Tuning an antibody Fv against a bacterial response regulator

The target comes from a bacterial response regulator consisting of a CheY-like receiver domain and a winged-helix DNA-binding domain.

Target sequence: MVGTIEIVMRKIAPSGSVSETVLVSLEGVDSQEATHSSDILTFPNLEIRINEQTVYNNNHPVPLTHHEFFTLLYLAQHPCRVLSKEQIYEAVWKENPEHCGAAVANVVYSLRRKIGDGYIETVIGSGYRFVGMGE

Starting Fv, numbered sequentially along each chain: VH: EVQLVESGGGLVQPGGSLRLSCAASGFTFSKSNMSWVRQAPGKGLEWVSVITDDGTTIYADSVKGRFTISRHNSKNTLYLQMNSLRAEDTAVYYCARLAGDKDVWGQGTTVTVSS VL: DIVMTQSPSFLSASVGDRVTITCRASQGDNNNLAWYQQKPGKAPKLLIYAVSILRSGVPSRFSGSGSGTEFTLTISSLQPEDFATYYCQQDDGSMRGTFGQGTKLEIK

A model of the two together, with the target as the first chain:
Amino acid sequence: MVGTIEIVMRKIAPSGSVSETVLVSLEGVDSQEATHSSDILTFPNLEIRINEQTVYNNNHPVPLTHHEFFTLLYLAQHPCRVLSKEQIYEAVWKENPEHCGAAVANVVYSLRRKIGDGYIETVIGSGYRFVGMGE
Amino acid sequence: EVQLVESGGGLVQPGGSLRLSCAASGFTFSKSNMSWVRQAPGKGLEWVSVITDDGTTIYADSVKGRFTISRHNSKNTLYLQMNSLRAEDTAVYYCARLAGDKDVWGQGTTVTVSS
Amino acid sequence: DIVMTQSPSFLSASVGDRVTITCRASQGDNNNLAWYQQKPGKAPKLLIYAVSILRSGVPSRFSGSGSGTEFTLTISSLQPEDFATYYCQQDDGSMRGTFGQGTKLEIK
């Protein structure tokens, strides 16, 4: 049997009303594929196809550079966690993070121009966070 | 409704100063990168400056050292301080949010630098 | 800085024609090229972003293509409302959003 695993953000208002946002959706998972078969991350109006290294936004393929794709992926794999520029740089560039400079900021700027600025949140003084919400 | 409204344009002498404002509404201003783009009479578009959501600023070489982009997030307002103005700075100045499908431009405000 | 060169600078065509405008970047390969339409006295209007993605609400007769340093805007069947000036813009990965010099499209 092929199933779907979802990671969901649940917001509970003071009134008691509940809204849910799917942060990650993994299809095709079974016992043989659980460690490998997850290759698609799905968010509102955004789909990241890990094995194909492709991104769809509003059902259109979005051409990303290598660093853009893997920065987006790294953030999306750690939803709601603040990741520093140095952490992102080391994970994606595979180099000493002291060489980070403006590289991560430039990539985030480019990503926001390509997919909109509602998915990646800047936490001033700390880094970036994937929030999974388009505007 | 998403809107950008520029103001503060006018006539100024060479060497003078002027501050442009851009009022934003209908989107989360504090999370947006914001740009200024200008267009001299009868000429093409020229990118002037950008400020990121965390306050990083980049300028075109033609204005670097003379212009300062800034933002006031609680007022939803973008600014462009223009000093040491020159005749070649005469243009319509546009405030823009360059964000893919969510792209939005203001109507522009006219700056004329003339003696 | 990147230099964006459009060709042609001026184009005259008839309603129903297929029109092609080319934009060449002096360097860059970040796939962040946009196409804008501007009519006299109006702010620019985004048609295409990220090289080939049509903005919501833009007619499907507009399309974009290209890679590396050469990019093309195509209008498959020119309409009277397409009379305008067209600009490409590329971010070269340094947040500098350089525009081409423009292509003025006139209807014969």
């Amino acid at each position: 049997m092929v199933g779907t695993i979802e990671i969901v953000m649940r917001k509970i208002a003071p009134s008691g009303s509940v809204s849910e946002t799917v942060l990650v959706s993994l299809e095709g998972v079974d016992s043989q594929e659980a460690t490998h078969s997850s290759d698609i991350l799905t968010f509102p109006n955004l789909e990241i196809r890990i094995n194909e290294q492709t991104v769809y936004n509003n059902n259109h393929p979005v051409p990303l550079t290598h660093h853009e794709f893997f920065t987006l992926l790294y953030l999306a794999q750690h939803p709601c966690r603040v990741l520093s520029k140095e952490q992102i740089y080391e994970a994606v560039w595979k180099e000493n993070p002291e060489h980070c400079g403006a590289a991560v900021a430039n990539v985030v700027y480019s990503l926001r121009r390509k997919i909109g600025d509602g998915y990646i949140e800047t936490v001033i003084g700390s880094g970036y966070r994937f929030v999974g919400m388009g505007e | 409704e998403v809107q950008l409204v520029e103001s503060g344009g006018g006539l100024v002498q060479p060497g003078g100063s002027l501050r442009l404002s851009c009022a934003a509404s209908g989107f989360t201003f504090s999370k947006s990168n914001m740009s200024w783009v200008r267009q001299a009479p009868g000429k093409g578009l020229e990118w002037v400056s950008v400020i990121t959501d965390d306050g990083t600023t980049i300028y075109a070489d033609s204005v670097k050292g003379r212009f300062t982009i800034s933002r006031h997030n609680s007022k939803n307002t973008l600014y462009l301080q223009m000093n040491s103005l020159r005749a070649e700075d005469t243009a319509v100045y546009y405030c823009a949010r360059l964000a893919g499908d969510k792209d939005v431009w203001g109507q522009g405000t006219t700056v004329t630098v003339s003696s | 800085d990147i230099v964006m060169t459009q060709s042609p600078s001026f184009l005259s065509a008839s309603v129903g024609d297929r029109v092609t405008i080319t934009c060449r970047a002096s360097q860059g390969d970040n796939n962040n090229l946009a196409w804008y339409q501007q009519k006299p006295g109006k702010a620019p209007k985004l048609l295409i972003y990220a090289v080939s993605i049509l903005r919501s609400g833009v007619p499907s007769r507009f399309s974009g293509s290209g890679s590396g340093t050469e990019f093309t805007l195509t209008i498959s069947s020119l309409q009277p409302e397409d009379f305008a000036t067209y600009y490409c813009q590329q971010d070269d990965g340094s947040m500098r959003g350089t525009f081409g010099q423009g292509t003025k499209l006139e209807i014969k």

The structures and binding effects described here, however plausible, are computed rather than measured.

The first mutant, light-chain M95S, is predicted to weaken binding greatly. In CDR-L3, Met95 lies against Ala105, Asn106 and Tyr109 on a target helix, whereas serine reaches only Tyr109. Some heavy-chain contacts also disappear, so the long nonpolar side chain may help seat the whole Fv. The starting design remains the current lead.

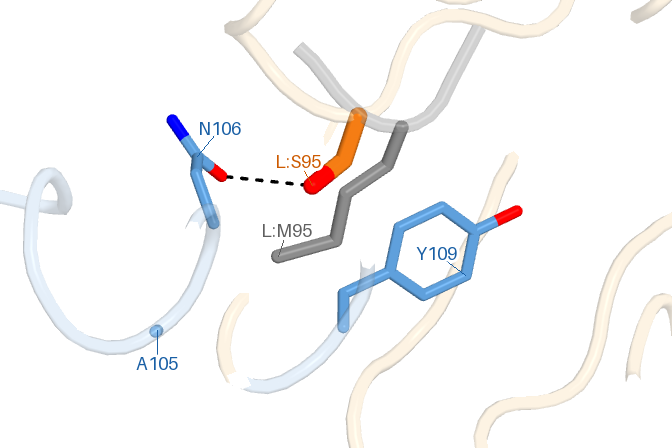
Light-chain M95S beside target Ala105, Asn106 and Tyr109, with the old side chain gray, the new one orange and target residues blue. Dashes in these pictures mark polar contacts in a single prediction; the text follows the consensus of the predictions, so the two can differ.

Light-chain N32Q+D91V+M95F is also predicted to weaken binding greatly. Gln32 keeps the hydrogen bond to target Ser110, Val91 sits more closely against target Tyr109 and Arg113 than aspartate does, and Phe95 keeps methionine's partners. These contacts do not explain the loss, and no single change can be blamed.

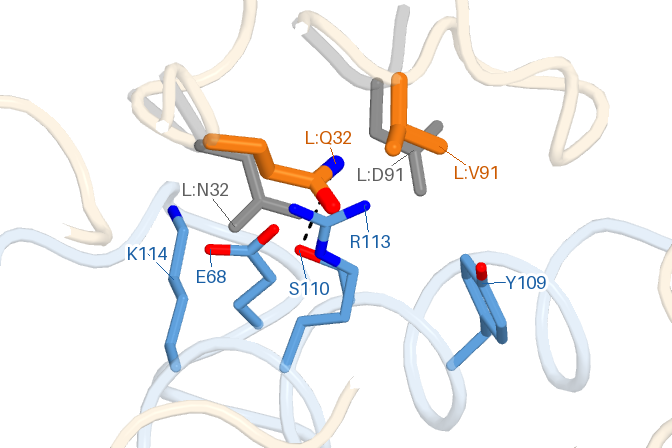
Light-chain N32Q+D91V near target Tyr109, Ser110, Arg113 and Lys114.

Heavy-chain S35I+D54I leaves predicted binding about the same and is not kept. Position 35 still only grazes target Tyr109, and Ile54 rests on target Thr122 as aspartate does, suggesting that this contact needs no charge.

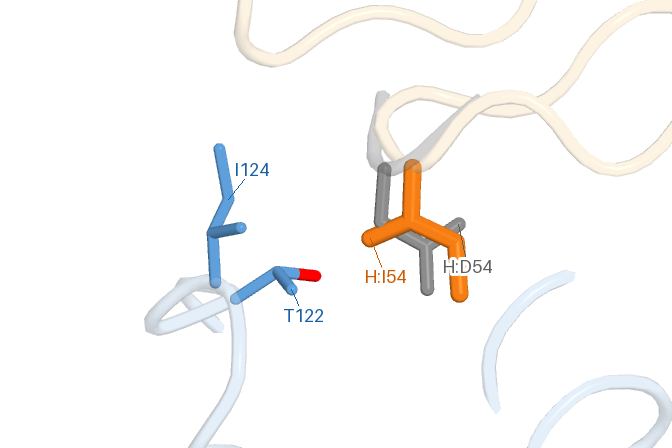
Heavy-chain D54I beside target Thr122 and Ile124.

Heavy-chain N33D+L98H with light-chain I53N is predicted to strengthen binding and becomes the current lead. Heavy-chain Asp33 keeps its contact with target Tyr109 and adds a salt bridge to Arg112, while His98 hydrogen-bonds to target Arg113, which leucine merely lies against. Light-chain Asn53 gives up isoleucine's contact with target Val62 but hydrogen-bonds to His60 and the Asn57 backbone. Each change supplies a polar partner for a polar target group, a plausible source of their joint gain.

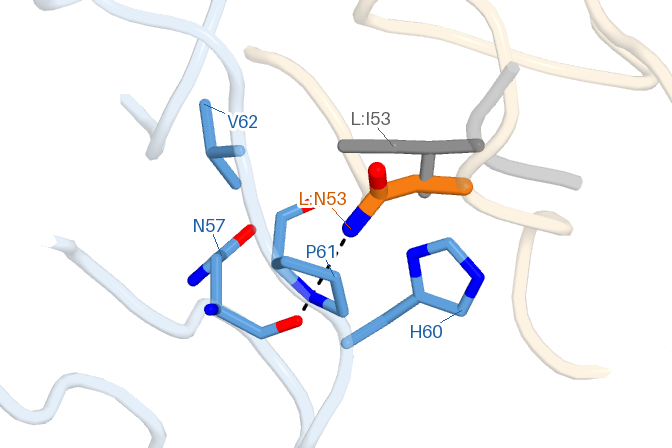
Light-chain I53N among target Asn57, His60, Pro61 and Val62.

With heavy-chain H98D+A99N, binding is predicted to weaken sharply. In the current lead, these CDR-H3 positions meet target Arg113 and Asp117, respectively. An aspartate near arginine looks attractive, but the mutant cannot be placed reliably on the target, so its contacts are unknown.

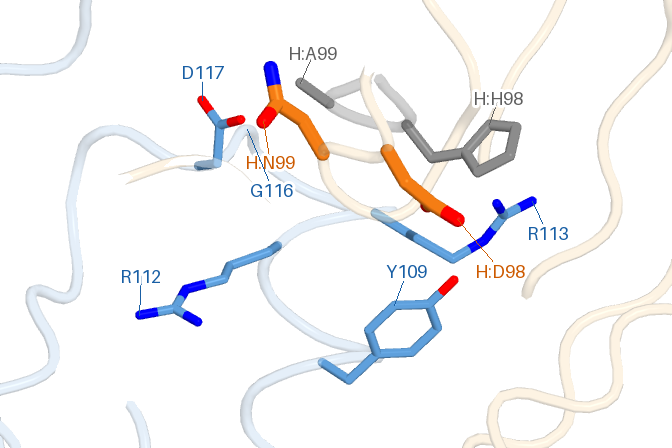
Heavy-chain H98D+A99N laid onto the current lead's pose, near target Arg112, Arg113 and Asp117.

Light-chain S52V is predicted to weaken binding. Serine only brushes target His60 and Pro61, and valine likewise brushes Pro61 and Pro63. The losses lie elsewhere: light-chain Asn30 releases target Thr65 and Lys114, and light-chain Tyr49 loses its hydrogen bond to target Asn58. Valine may shift the surrounding loops.

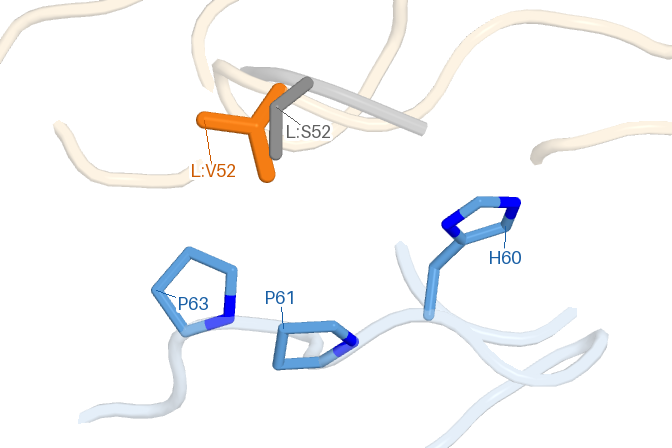
Light-chain S52V beside target His60, Pro61 and Pro63.

Pairing heavy-chain D33G with light-chain S52D is predicted to weaken binding too. Glycine removes the side chain that meets target Tyr109 and Arg112. Light-chain Asp52 stays at the fringe, while nearby Tyr49 loses its hydrogen bonds to target Asn57 and Asn58. Either change could contribute.

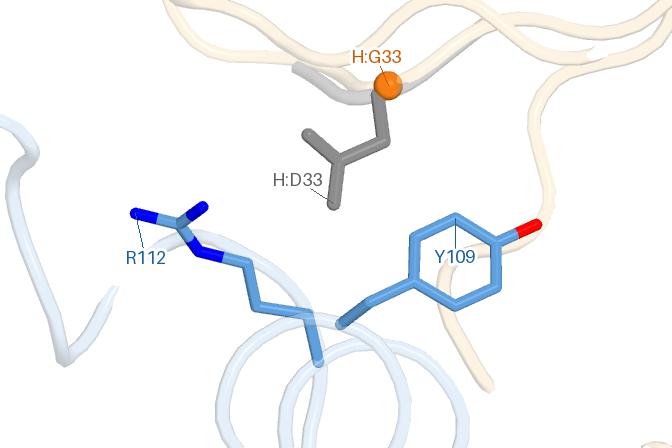
Heavy-chain D33G beside target Tyr109 and Arg112.

Heavy-chain D53N+R97Q is predicted to weaken binding greatly. Asp53 in CDR-H2 forms a salt bridge with target Arg112, and Arg97 in CDR-H3 pairs with target Asp117 and Glu135. The neutral amides still hydrogen-bond to Arg112 and Asp117, but the charge pairing is gone, as is the bond from heavy-chain His98 to target Arg113. Charge probably matters at one or both positions.

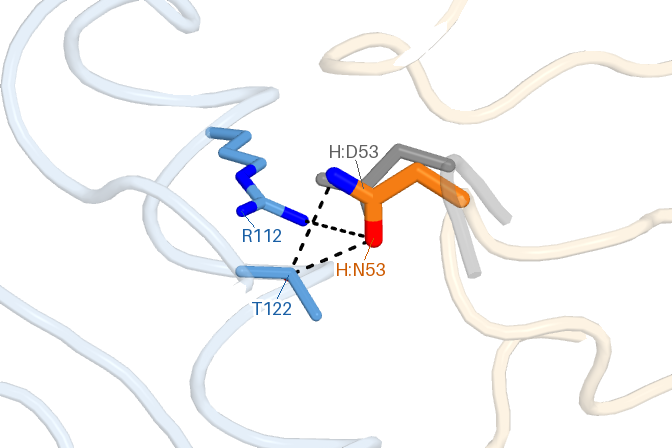
Heavy-chain D53N beside target Arg112 and Thr122.

On its own, light-chain M95F is predicted to weaken binding. The ring touches target Asn106 and Tyr109 but here misses Ala105, and light-chain Asn53 loses hold of target His60. Together with the serine result, this suggests that flexible methionine fits the helix better than a small or a rigid side chain.

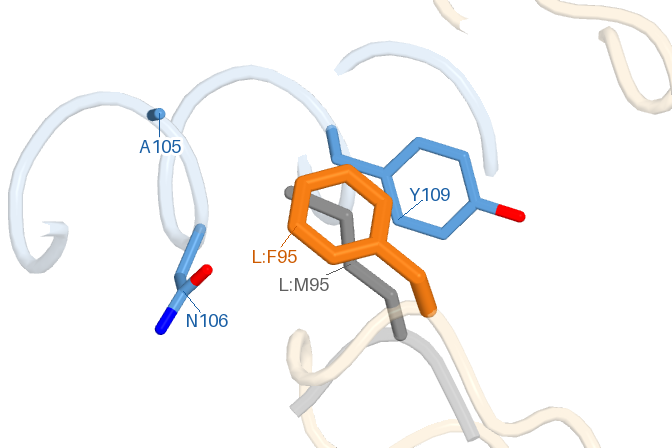
Light-chain M95F beside target Ala105, Asn106 and Tyr109.

Predicted binding hardly moves with light-chain N32T+S52T, so the current lead stands. Thr32 touches target Ser110 and Lys114 without asparagine's hydrogen bond to Ser110, but light-chain Asn30 gains one, perhaps compensating. Thr52 remains peripheral, near target Pro61.

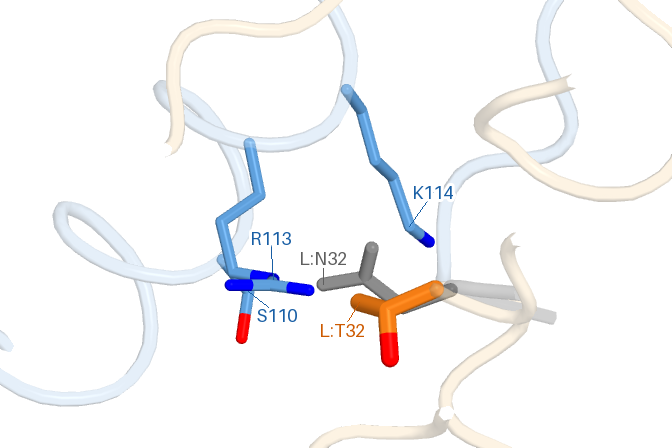
Light-chain N32T beside target Ser110, Arg113 and Lys114.

Light-chain N31D is predicted to strengthen binding and is carried forward. Both side chains rest on target Pro63, but light-chain Asn32 now also hydrogen-bonds to the backbone of target Ser110, and light-chain Asp91 settles against target Tyr109. Aspartate adds charge with little change of shape, so attraction to nearby target Lys114 or a small adjustment of CDR-L1 could be responsible.

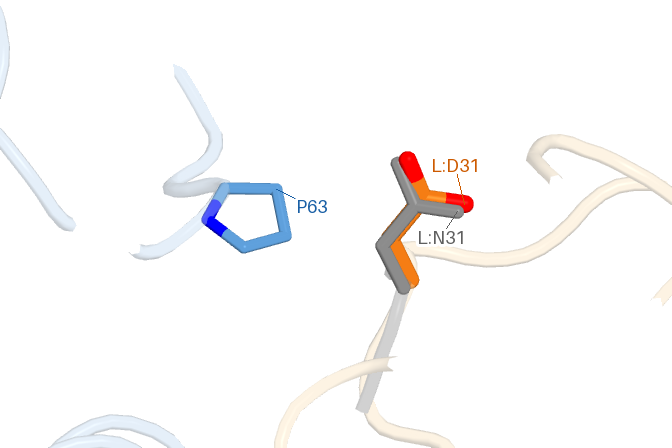
Light-chain N31D beside target Pro63.

Heavy-chain A99N with light-chain D31N+N53R is predicted to weaken binding. Heavy-chain Asn99 turns a simple contact with target Asp117 into a hydrogen bond, but neighboring His98 loses its bond to target Arg113. Light-chain Arg53 keeps the bond to target Asn57 and trades His60 for Val62 and Lys114. Reverting light-chain position 31 undoes the previous gain and probably explains part of the decline.

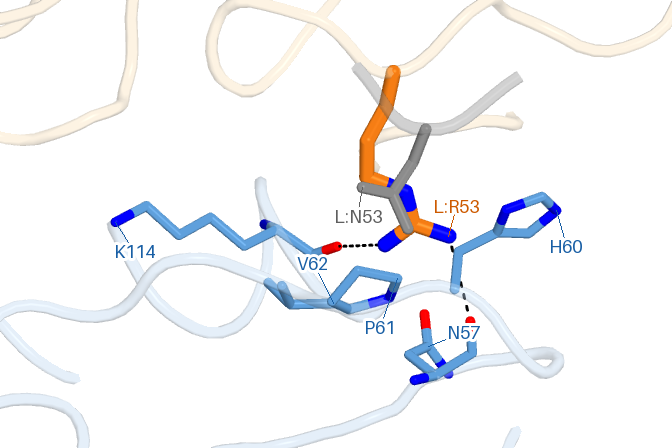
Light-chain N53R among target Asn57, His60, Val62 and Lys114.

Heavy-chain K31S with light-chain D91F is predicted to strengthen binding, and this mutant becomes the current lead. Heavy-chain Ser31 gives up lysine's salt bridge to target Glu121. Light-chain Phe91 lies against target Arg113, whereas aspartate touches Tyr109. Arg113 also gains a salt bridge from heavy-chain Asp33 and now bonds to the backbone of heavy-chain His98 instead of its side chain. Aromatic rings suit arginine's flat, charged end, so this rearrangement may drive the gain, although neither change is tested alone.

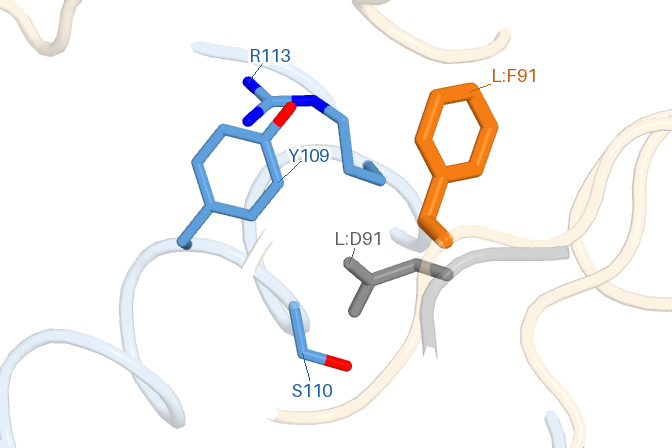
Light-chain D91F beside target Tyr109, Ser110 and Arg113.

For heavy-chain D54H with light-chain V51A, binding is predicted to weaken. His54 keeps target Thr122 and adds Ile124, while Ala51 lacks valine's contact with target Pro63. Light-chain Asn53 also moves its hydrogen bond from the backbone of target Asn57 to that of Pro61. A looser CDR-L2 may outweigh the added contact.

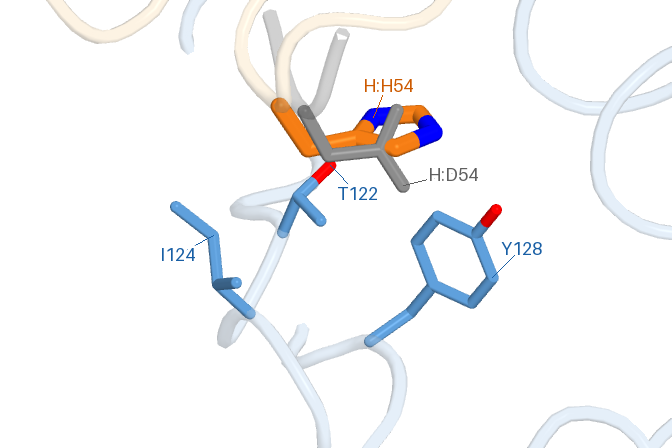
Heavy-chain D54H near target Thr122, Ile124 and Tyr128.

Heavy-chain D54E with light-chain G93N makes little difference to predicted binding and is set aside. Glu54 stays on target Thr122 and reaches Lys85 for a salt bridge, with no evident net benefit. Light-chain position 93 bonds to target Asn106 through its own backbone, which either residue can supply.

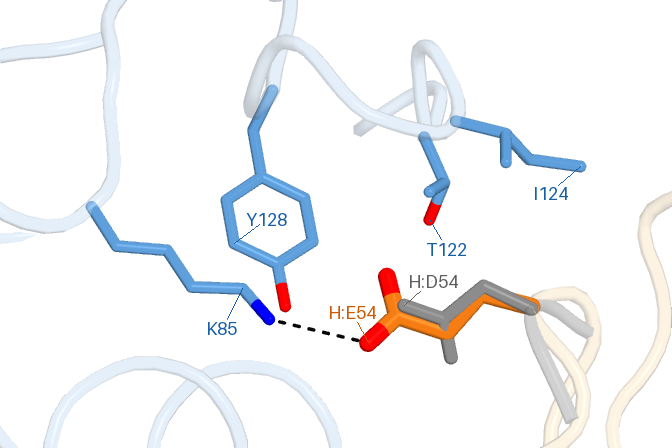
Heavy-chain D54E near target Lys85, Thr122 and Ile124.

Light-chain Y49F+F91Y is predicted to weaken binding sharply. Without its hydroxyl, framework position 49 still touches target Lys114 but cannot hydrogen-bond to Asn57 and Asn58. Tyr91 gains a hydrogen bond to target Arg113, yet that arginine loses its bonds to heavy-chain Asp33 and the His98 backbone. Removing one hydroxyl and adding the other may each be costly.

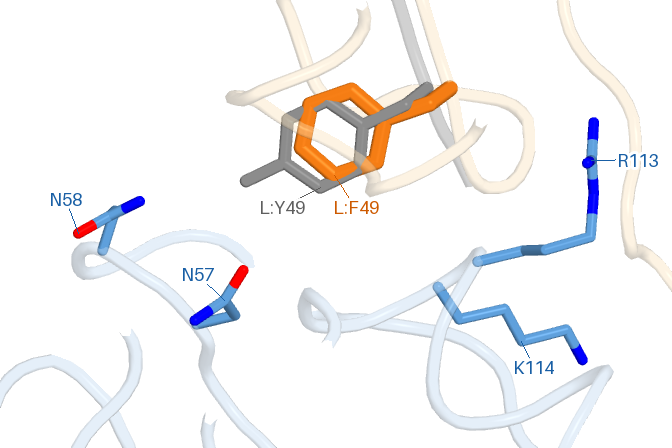
Light-chain Y49F among target Asn57, Asn58, Arg113 and Lys114.

Heavy-chain R97G leaves predicted binding essentially unchanged and is not adopted. Its salt bridge to target Asp117 disappears, as does that between heavy-chain Asp33 and target Arg112, so the contacts do not explain the tolerance. The result points toward D53N as the costlier half of heavy-chain D53N+R97Q, though the background and the replacement differ.

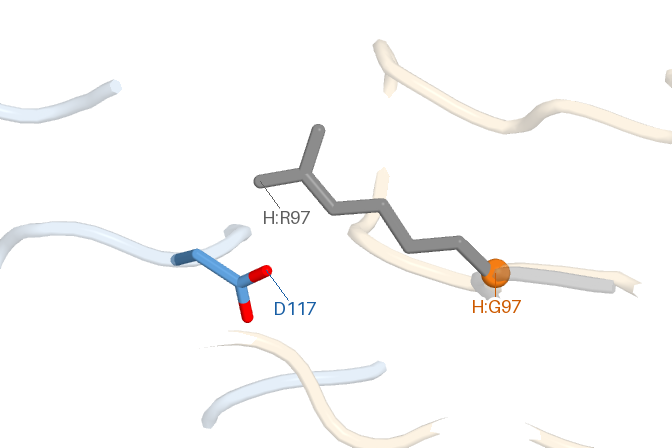
Heavy-chain R97G beside target Asp117.

The best design overall carries heavy-chain K31S+N33D+L98H and light-chain N31D+I53N+D91F, which together are predicted to strengthen binding greatly over the start.

Final sequence: VH: EVQLVESGGGLVQPGGSLRLSCAASGFTFSSSDMSWVRQAPGKGLEWVSVITDDGTTIYADSVKGRFTISRHNSKNTLYLQMNSLRAEDTAVYYCARHAGDKDVWGQGTTVTVSS VL: DIVMTQSPSFLSASVGDRVTITCRASQGDNDNLAWYQQKPGKAPKLLIYAVSNLRSGVPSRFSGSGSGTEFTLTISSLQPEDFATYYCQQFDGSMRGTFGQGTKLEIK

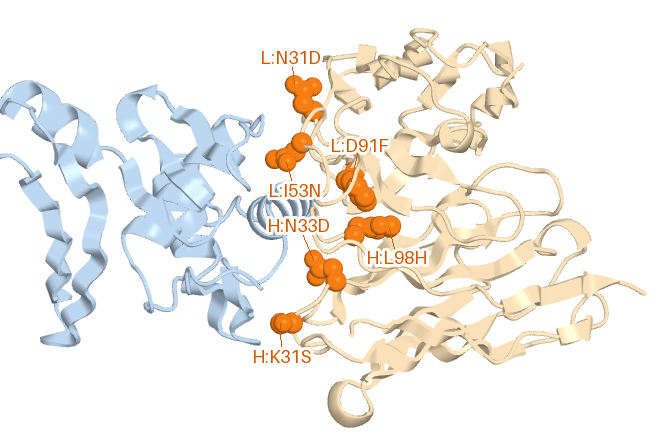
The final complex, with the target pale blue, the binder pale orange and side chains that differ from the start as orange spheres.

The predictions favor a binder that surrounds target Arg112 and Arg113 with acidic and aromatic groups: aspartates at heavy-chain 33 and 53, histidine at heavy-chain 98 and phenylalanine at light-chain 91. Most of that evidence comes from combined changes. Single changes support methionine at light-chain 95, against target Ala105, Asn106 and Tyr109, and aspartate at light-chain 31, beside target Pro63.

Along the target stretch from Asn57 to Pro63, the predictions favor hydrogen bonds from light-chain Tyr49 and Asn53, nonpolar contact from Val51, and a small hydroxyl-bearing residue at 52. Heavy-chain 54 and 97 appear more tolerant. They disfavor serine or phenylalanine at light-chain 95, valine at light-chain 52, and combinations that remove the charge at heavy-chain 33 or 53, the hydroxyl of light-chain Tyr49, or the bonds holding target Arg113.